# Fitting a nanobody to a PCNA-like surface

How can a binder cover greasy side chains while also satisfying the charges and exposed backbone around them? That is the problem at this site, where hydrophobic strand residues lie among loops of mixed polarity. The target is a proliferating cell nuclear antigen (PCNA) C-terminal domain-containing protein from a viral metagenome.

Target sequence: MKLIINDKIKKDAFISIFQLLKTSSSSIRLIFDKNYMYIQGMDKSHICLFDIKIFSSWFDNYELLENDISNISLCTQFFHNIISMTQDKHSLNIHYDNNPDAIFIDLICQQDGSDYNKYFRLPLTDYETESVLIPEVDYDAEFSISSKKFCELCSQLLIFGDVMNVKCNEDKIDLASTGVGGEMAVNIPIDDLSEFSISEGESINLSYSLNYIHKMCLTTKLSSEICLSISQELPLRIKYDLGSESYVTFFIAPRISDD

Starting nanobody: DVQLVESGGGLVQPGGSLRLSCAASGFISSLFQMGWFRQAPGKEREFIGAILVRSGFIFYAVSVKGRFTISRDNSKNTLYLQMNSLRPEDTAVYYCAAARRMPWPAAEGFDYWGQGTLVTVSS

Backbone model:
Amino acid sequence: MKLIINDKIKKDAFISIFQLLKTSSSSIRLIFDKNYMYIQGMDKSHICLFDIKIFSSWFDNYELLENDISNISLCTQFFHNIISMTQDKHSLNIHYDNNPDAIFIDLICQQDGSDYNKYFRLPLTDYETESVLIPEVDYDAEFSISSKKFCELCSQLLIFGDVMNVKCNEDKIDLASTGVGGEMAVNIPIDDLSEFSISEGESINLSYSLNYIHKMCLTTKLSSEICLSISQELPLRIKYDLGSESYVTFFIAPRISDD
Amino acid sequence: DVQLVESGGGLVQPGGSLRLSCAASGFISSLFQMGWFRQAPGKEREFIGAILVRSGFIFYAVSVKGRFTISRDNSKNTLYLQMNSLRPEDTAVYYCAAARRMPWPAAEGFDYWGQGTLVTVSS
């Protein structure tokens, strides 16, 4: 098995995936298909499910041999620490042989005298998890916004409370938070959105854990835009489109309160 | 409170089909989701699938993709598991479960459990 990423923007996006995942799960399972790398898992509280597919065409090289082991598990924090050492002039090379007890990460300089080559061995873990099949669903409302702007709004809303209330109709989207120190409301005109859809005549008034939403939007290096999909009684879907049909998706369960 | 009673388990040959039922009674209006789990001898309890009661949204474990179908009869407060193309590795005690909250599908998120029904897949 061999992966190569040369492009700076793609290296930054790849590193950012694991920056987000390390706070949710201490171990992750990578599933390699002929056509894509796949990651699915949940945080410890089972509130957030992450579902990530990166197609072979997204990488500069993607090679899965017939006899290669297609499933590996690794420590999320150590993997992120290693790949974060990647410099702009490094090729990020990730590989393992057909009977692996470790994954290898090579940071290879593309130019003479620019930086040193670095070679890492990361032991595999025995973490196992079952994947959940995510059915296709027509959401009642969907909208796409600048990831930078949405991250800023979530940071500001979090000052006032840990619940984000979302109200939307054909004309507007309102986000709000309320707490002991006061309250904040944001009106987002539909014209400011790159994409917006809502079921005819629908009016949405739903609440989600702002801490989980904020964690999933902390990086703007995945994509310049973030897509939110909302329906009553369904998990919130947060999606980053990485191009080449590749994506990073988070599903956030409704807020849980103790009875 | 809520009580769950499974039925329909038994012996079936490989490639066969079986339909499990779970009758829910008590304070069922508070339920947010219902689901199926299984436990093979010496193994941990494994998620099969769940339905969100109000939306009808269903999700399944990849291990049962295309072979198992969850459905619910609201008029009888009964959850069903239709199992097709059964294999010897499907041999387990099958549990019905229900929750008043919705964490993602994991046993820790389910508040109520049935006693289980045994399914044996053998020639």

Every structure here is modelled, and every verdict on binding is a prediction drawn from those models, not a measurement. Numbering runs sequentially along each chain, with no antibody scheme. Each trial mutates the current lead, the best design so far.

## 1. What does L31R do in CDR1?

Predicted affinity falls, and the starting design remains the current lead. The binder's Leu31 has no steady contact with the target, and the arginine variant cannot be placed reliably, so contacts do not explain the loss.

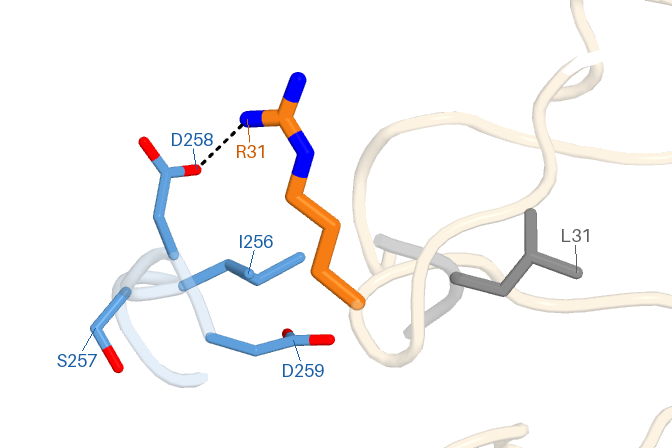
L31R near target Ile256 to Asp259, with the old side chain gray, the new one orange and target residues blue. These views use one predicted model apiece and draw its polar contacts as dashes; the discussion ignores those that don't recur across predictions.

## 2. How does A106N fare in CDR3?

It comes out far ahead in the prediction and becomes the current lead. Ala106 rests against target His46; asparagine keeps that contact and adds a hydrogen bond. Elsewhere, binder Ser55 now meets target Glu233 and hydrogen bonds to its backbone. An amide plausibly suits the polar histidine ring, though the gain may arise at either place.

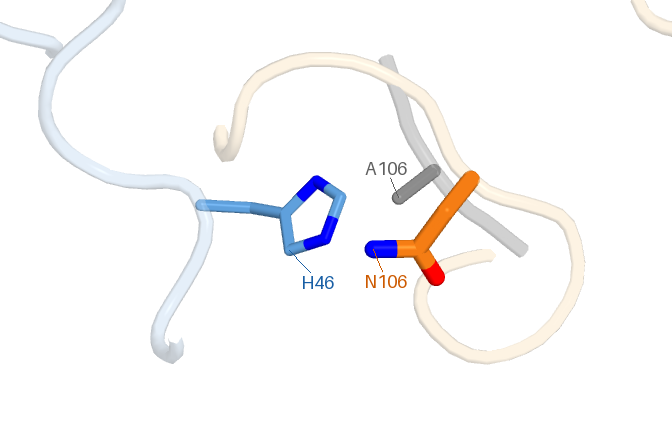
A106N beside target His46.

## 3. Does F59I matter in CDR2?

Predicted affinity stays about level, so Phe59 is kept. Both side chains lie against target Val132, and binder Phe57 picks up target Pro235 in the variant. A hydrophobic group seems sufficient here, with or without a ring.

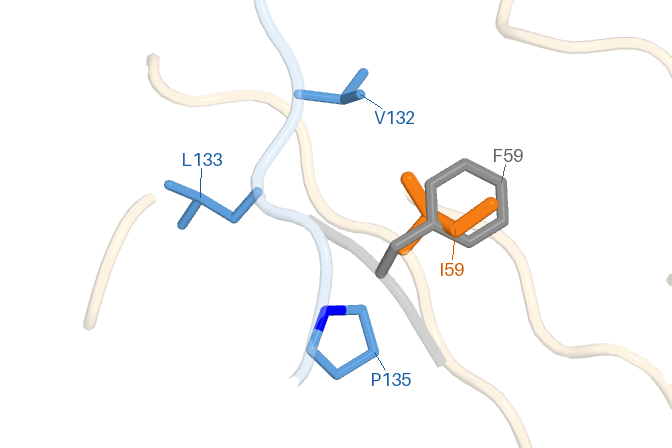
F59I with target Val132, Leu133 and Pro135.

## 4. What follows from W104T in CDR3?

Predicted affinity falls sharply, and Trp104 stays. The tryptophan touches target Met42, His46, Ile47, Cys48, Leu49, Ile134, Pro235 and Phe251, with hydrogen bonds to His46 and the backbone of Phe251. The threonine variant has no dependable pose, but so small a side chain probably cannot fill this largely hydrophobic pocket.

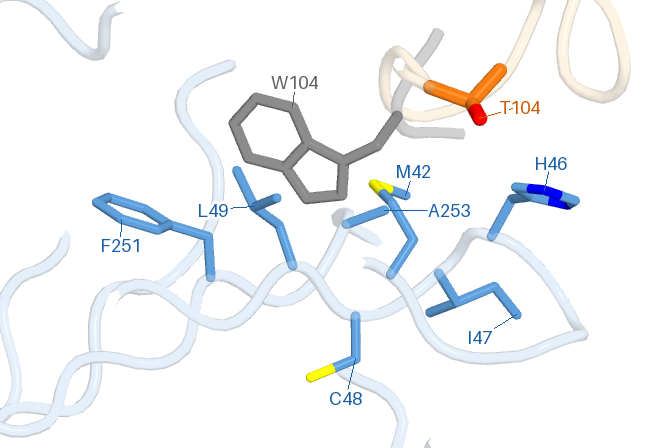
W104T among target Met42, His46, Leu49 and Phe251.

## 5. What about W104Y?

This mutation is also computed to be strongly unfavorable and is dropped. The model cannot settle on a placement, leaving the fate of tryptophan's contacts unknown. Aromatic character alone appears insufficient: tyrosine has a smaller ring system and a hydroxyl that is costly to bury unpaired.

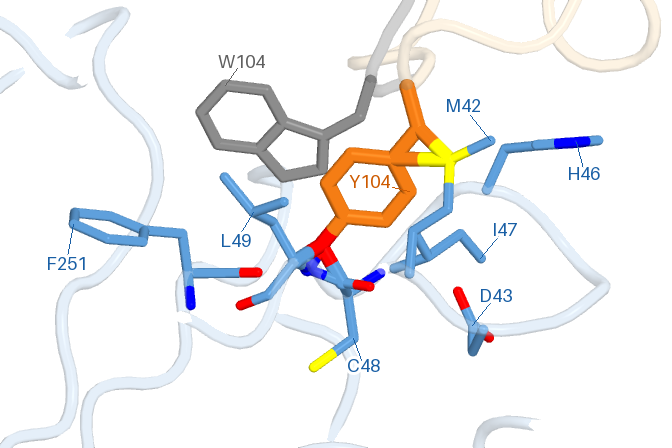
W104Y among target Met42, Asp43, Leu49 and Phe251.

## 6. What does P105S do in CDR3?

Predicted affinity rises, and Ser105 joins Asn106 in the current lead. Proline grazes target Met42 and His46, while serine grazes Met42 and Val132. Binder Trp104 actually loses its packing against target His46 and its hydrogen bond to the Phe251 backbone. The contacts do not explain the gain; removing proline's backbone constraint may let the loop relax.

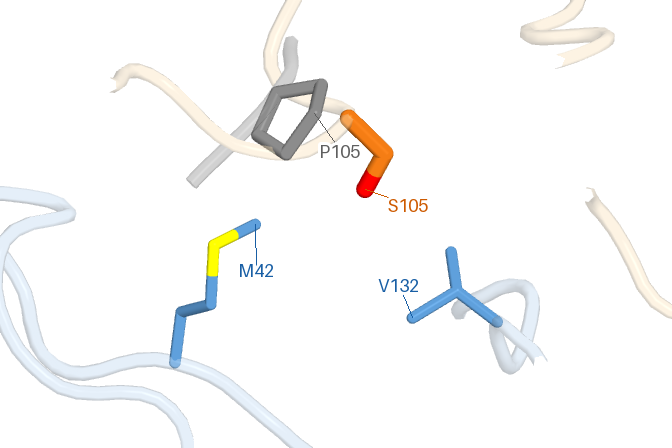
P105S near target Met42 and Val132.

## 7. How does L52S fare in CDR2?

The variant comes out far behind in the prediction, so Leu52 remains. Leucine only brushes target Glu233, Leu234 and Pro235, and serine brushes Glu233 alone. New contacts from binder Phe57, Ser63 and Arg101 do not compensate. Leucine may shield the hydrophobic patch or support nearby binder loops despite its light contact.

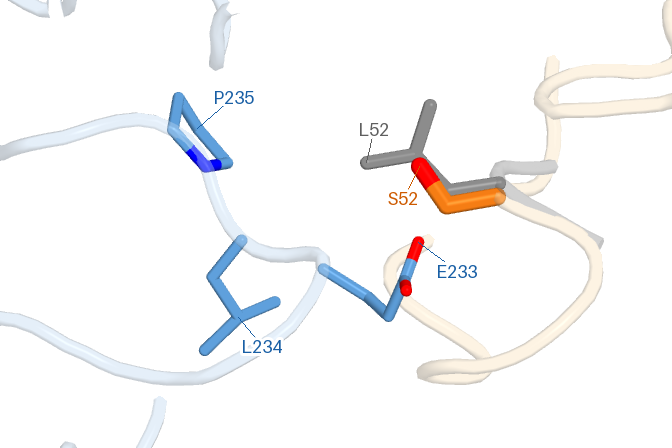
L52S facing target Glu233, Leu234 and Pro235.

## 8. What happens with W104F?

Predicted affinity falls steeply, leaving the current lead unchanged. Tryptophan in this lead reaches target Met42, Leu49, Ile134, Pro235 and Phe251, whereas phenylalanine retains only Met42 and Leu49. Binder Ala61 and Ser63 gain contacts with target Glu130 without rescuing the design. A single ring seems too small to span the pocket.

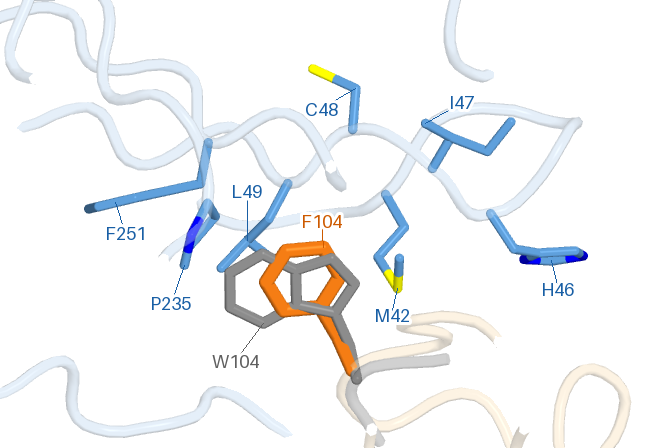
W104F among target Met42, Leu49, Pro235 and Phe251.

## 9. What does M102S change in CDR3?

It is computed to be unfavorable, and Met102 is kept. Methionine lies against target Pro235 and Ala253, while serine makes no lasting contact. The binder shifts, gaining some contacts and losing others, including the hydrogen bond from its Ser55 to target Glu233. Methionine's long nonpolar chain probably helps seat the loop.

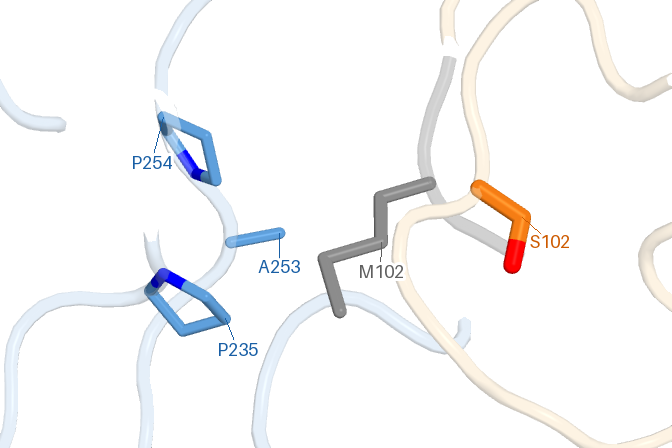
M102S near target Pro235, Ala253 and Pro254.

## 10. How does F57K fare in CDR2?

It comes out far behind in the prediction and is set aside. Phe57 covers target Pro135, Val137 and Leu234; the lysine variant yields no trustworthy pose. Those nonpolar side chains offer no partner for a positive charge, a likely reason for the loss.

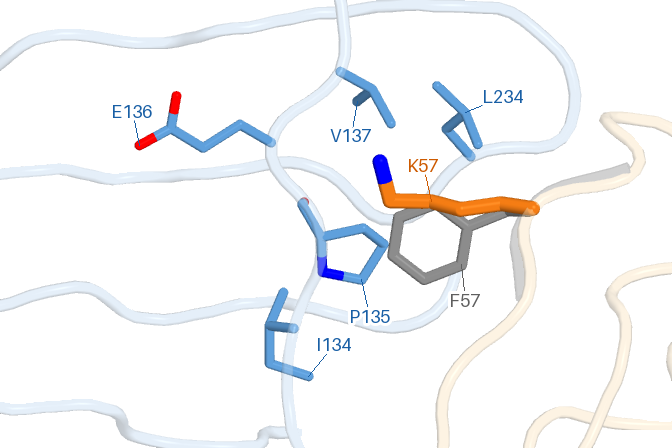
F57K laid onto the earlier design's pose, near target Pro135, Val137 and Leu234.

## 11. What is the effect of W104M?

Predicted affinity falls by a wide margin, so tryptophan stays. Like phenylalanine, methionine holds target Met42 and Leu49 but gives up Ile134, Pro235 and Phe251. Contacts also change elsewhere, with binder Ser55 losing its hydrogen bond. Together, the substitutions here suggest that the pocket needs tryptophan's size and shape as well as hydrophobicity.

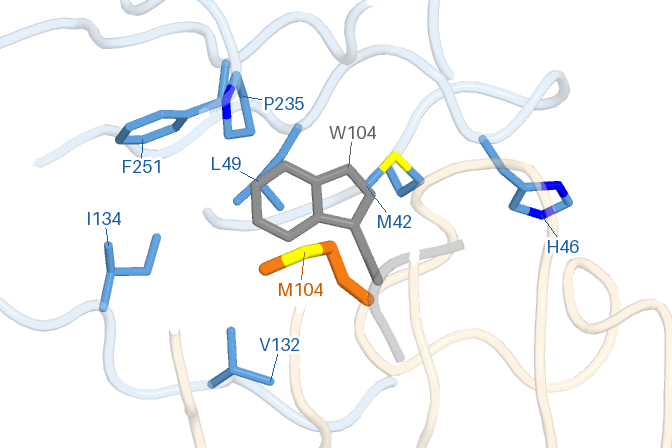
W104M among target Met42, Leu49, Ile134, Pro235 and Phe251.

## 12. Does R100Y matter in CDR3?

The prediction hardly moves, and Arg100 is retained. Arginine skims target Ile256 and Asp259, while tyrosine skims only Ile256. The positive charge apparently contributes little, despite the nearby acid.

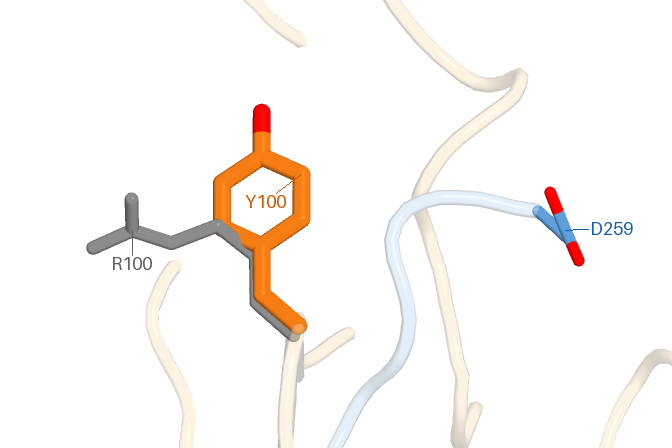
R100Y near target Asp259.

## 13. What follows from L52R?

The mutation is computed to be highly unfavorable and is discarded. Leucine sits lightly against target Glu233, Leu234 and Pro235, and no reliable placement emerges with arginine. Since both a small polar residue and a long charged one do poorly, this position probably prefers moderate nonpolar bulk.

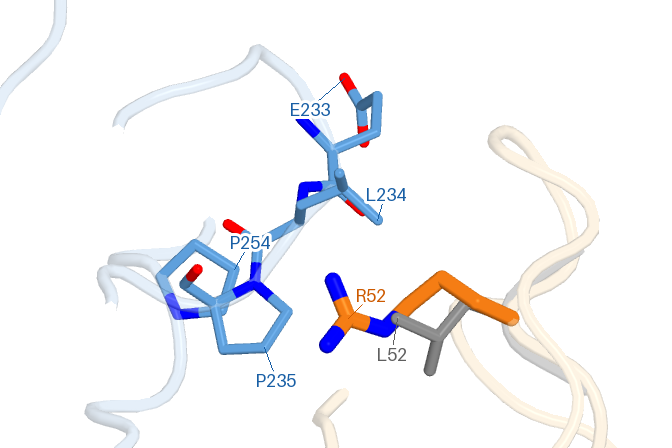
L52R laid onto the earlier design's pose, near target Glu233, Leu234, Pro235 and Pro254.

## 14. What happens with F57W?

Predicted affinity is essentially unchanged, so Phe57 stays. Tryptophan keeps the contacts with target Pro135, Val137 and Leu234 and adds Ile134 and Pro235. The patch seems to accept either aromatic residue, and touching more of it brings no clear computed benefit.

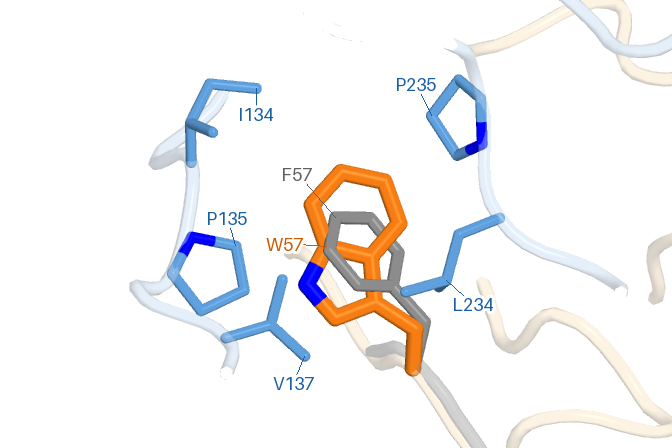
F57W with target Ile134, Pro135, Val137, Leu234 and Pro235.

## 15. What does P103D do in CDR3?

It comes out about even in the prediction and is not carried forward. Proline makes glancing contact with target Met42 and His46, and aspartate also brushes Ser45. Binder Phe57 gains target Pro235, while binder Asn106 loses its hydrogen bond to target His46. This lightly engaged position appears to tolerate a charge.

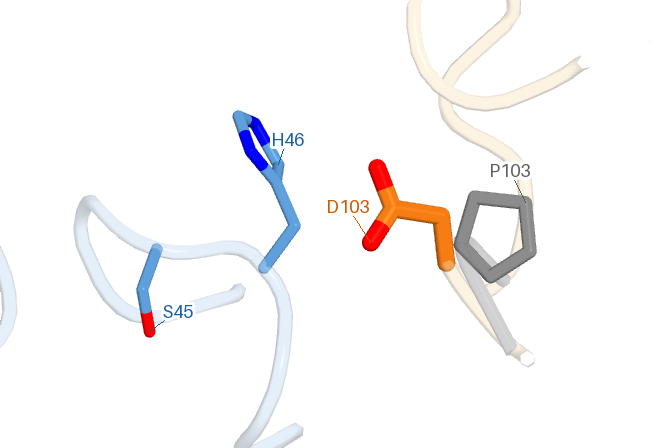
P103D beside target Ser45 and His46.

## 16. What about P103V?

Predicted affinity rises, and Val103 enters the current lead. Valine only grazes target His46, where proline also grazed Met42. Binder Phe57 and Asn106 change as they do with aspartate, but binder Met102 additionally reaches target Pro254. The benefit may therefore be indirect, through better seating of the neighboring methionine.

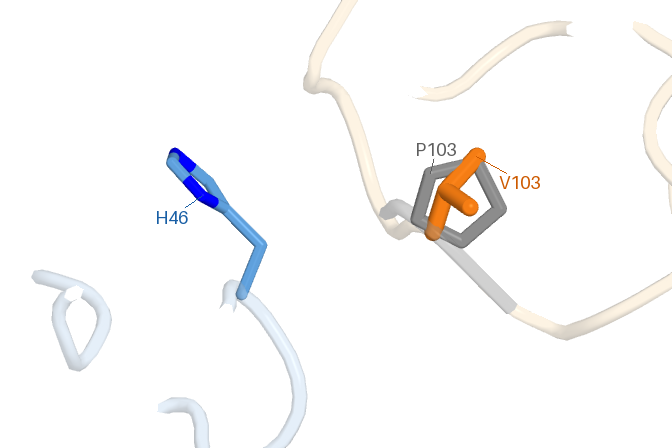
P103V beside target His46.

## The resulting design

The best design overall is A106N+P105S+P103V, which comes out far ahead of the start in the prediction and has a confidently modelled interface.

Final nanobody: DVQLVESGGGLVQPGGSLRLSCAASGFISSLFQMGWFRQAPGKEREFIGAILVRSGFIFYAVSVKGRFTISRDNSKNTLYLQMNSLRPEDTAVYYCAAARRMVWSNAEGFDYWGQGTLVTVSS

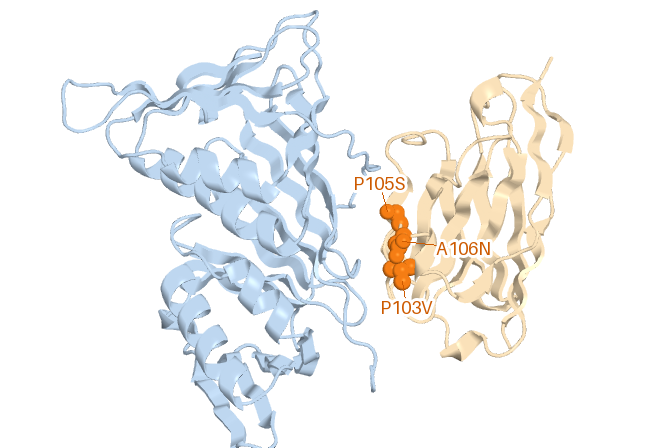
The whole final complex, with the target pale blue, the binder pale orange and the side chains of A106N+P105S+P103V as orange spheres.

## What this target wants from a binder

The predictions favor a hydrophobic core built around binder Trp104, spanning target Met42, Leu49, Pro235 and Phe251. Around it, they favor an aromatic residue at binder position 57 over target Pro135, Val137 and Leu234, methionine at 102 against target Pro235, Ala253 and Pro254, and leucine at 52. Either phenylalanine or isoleucine serves at 59.

Polar contacts border this core. Binder Arg54 forms a salt bridge with target Glu233, and binder Tyr60 and Val62 pair backbone to backbone with target Leu133 and Ser131, although no trial tests these positions.

The computed gains come from the residues flanking the tryptophan: valine at 103, serine at 105 and asparagine at 106. Asn106 ends up against target His46 without its hydrogen bond, so that bond appears dispensable. The predictions argue against shrinking Trp104 or Met102, placing polar or charged side chains at 52, or introducing lysine at 57 or arginine at 31.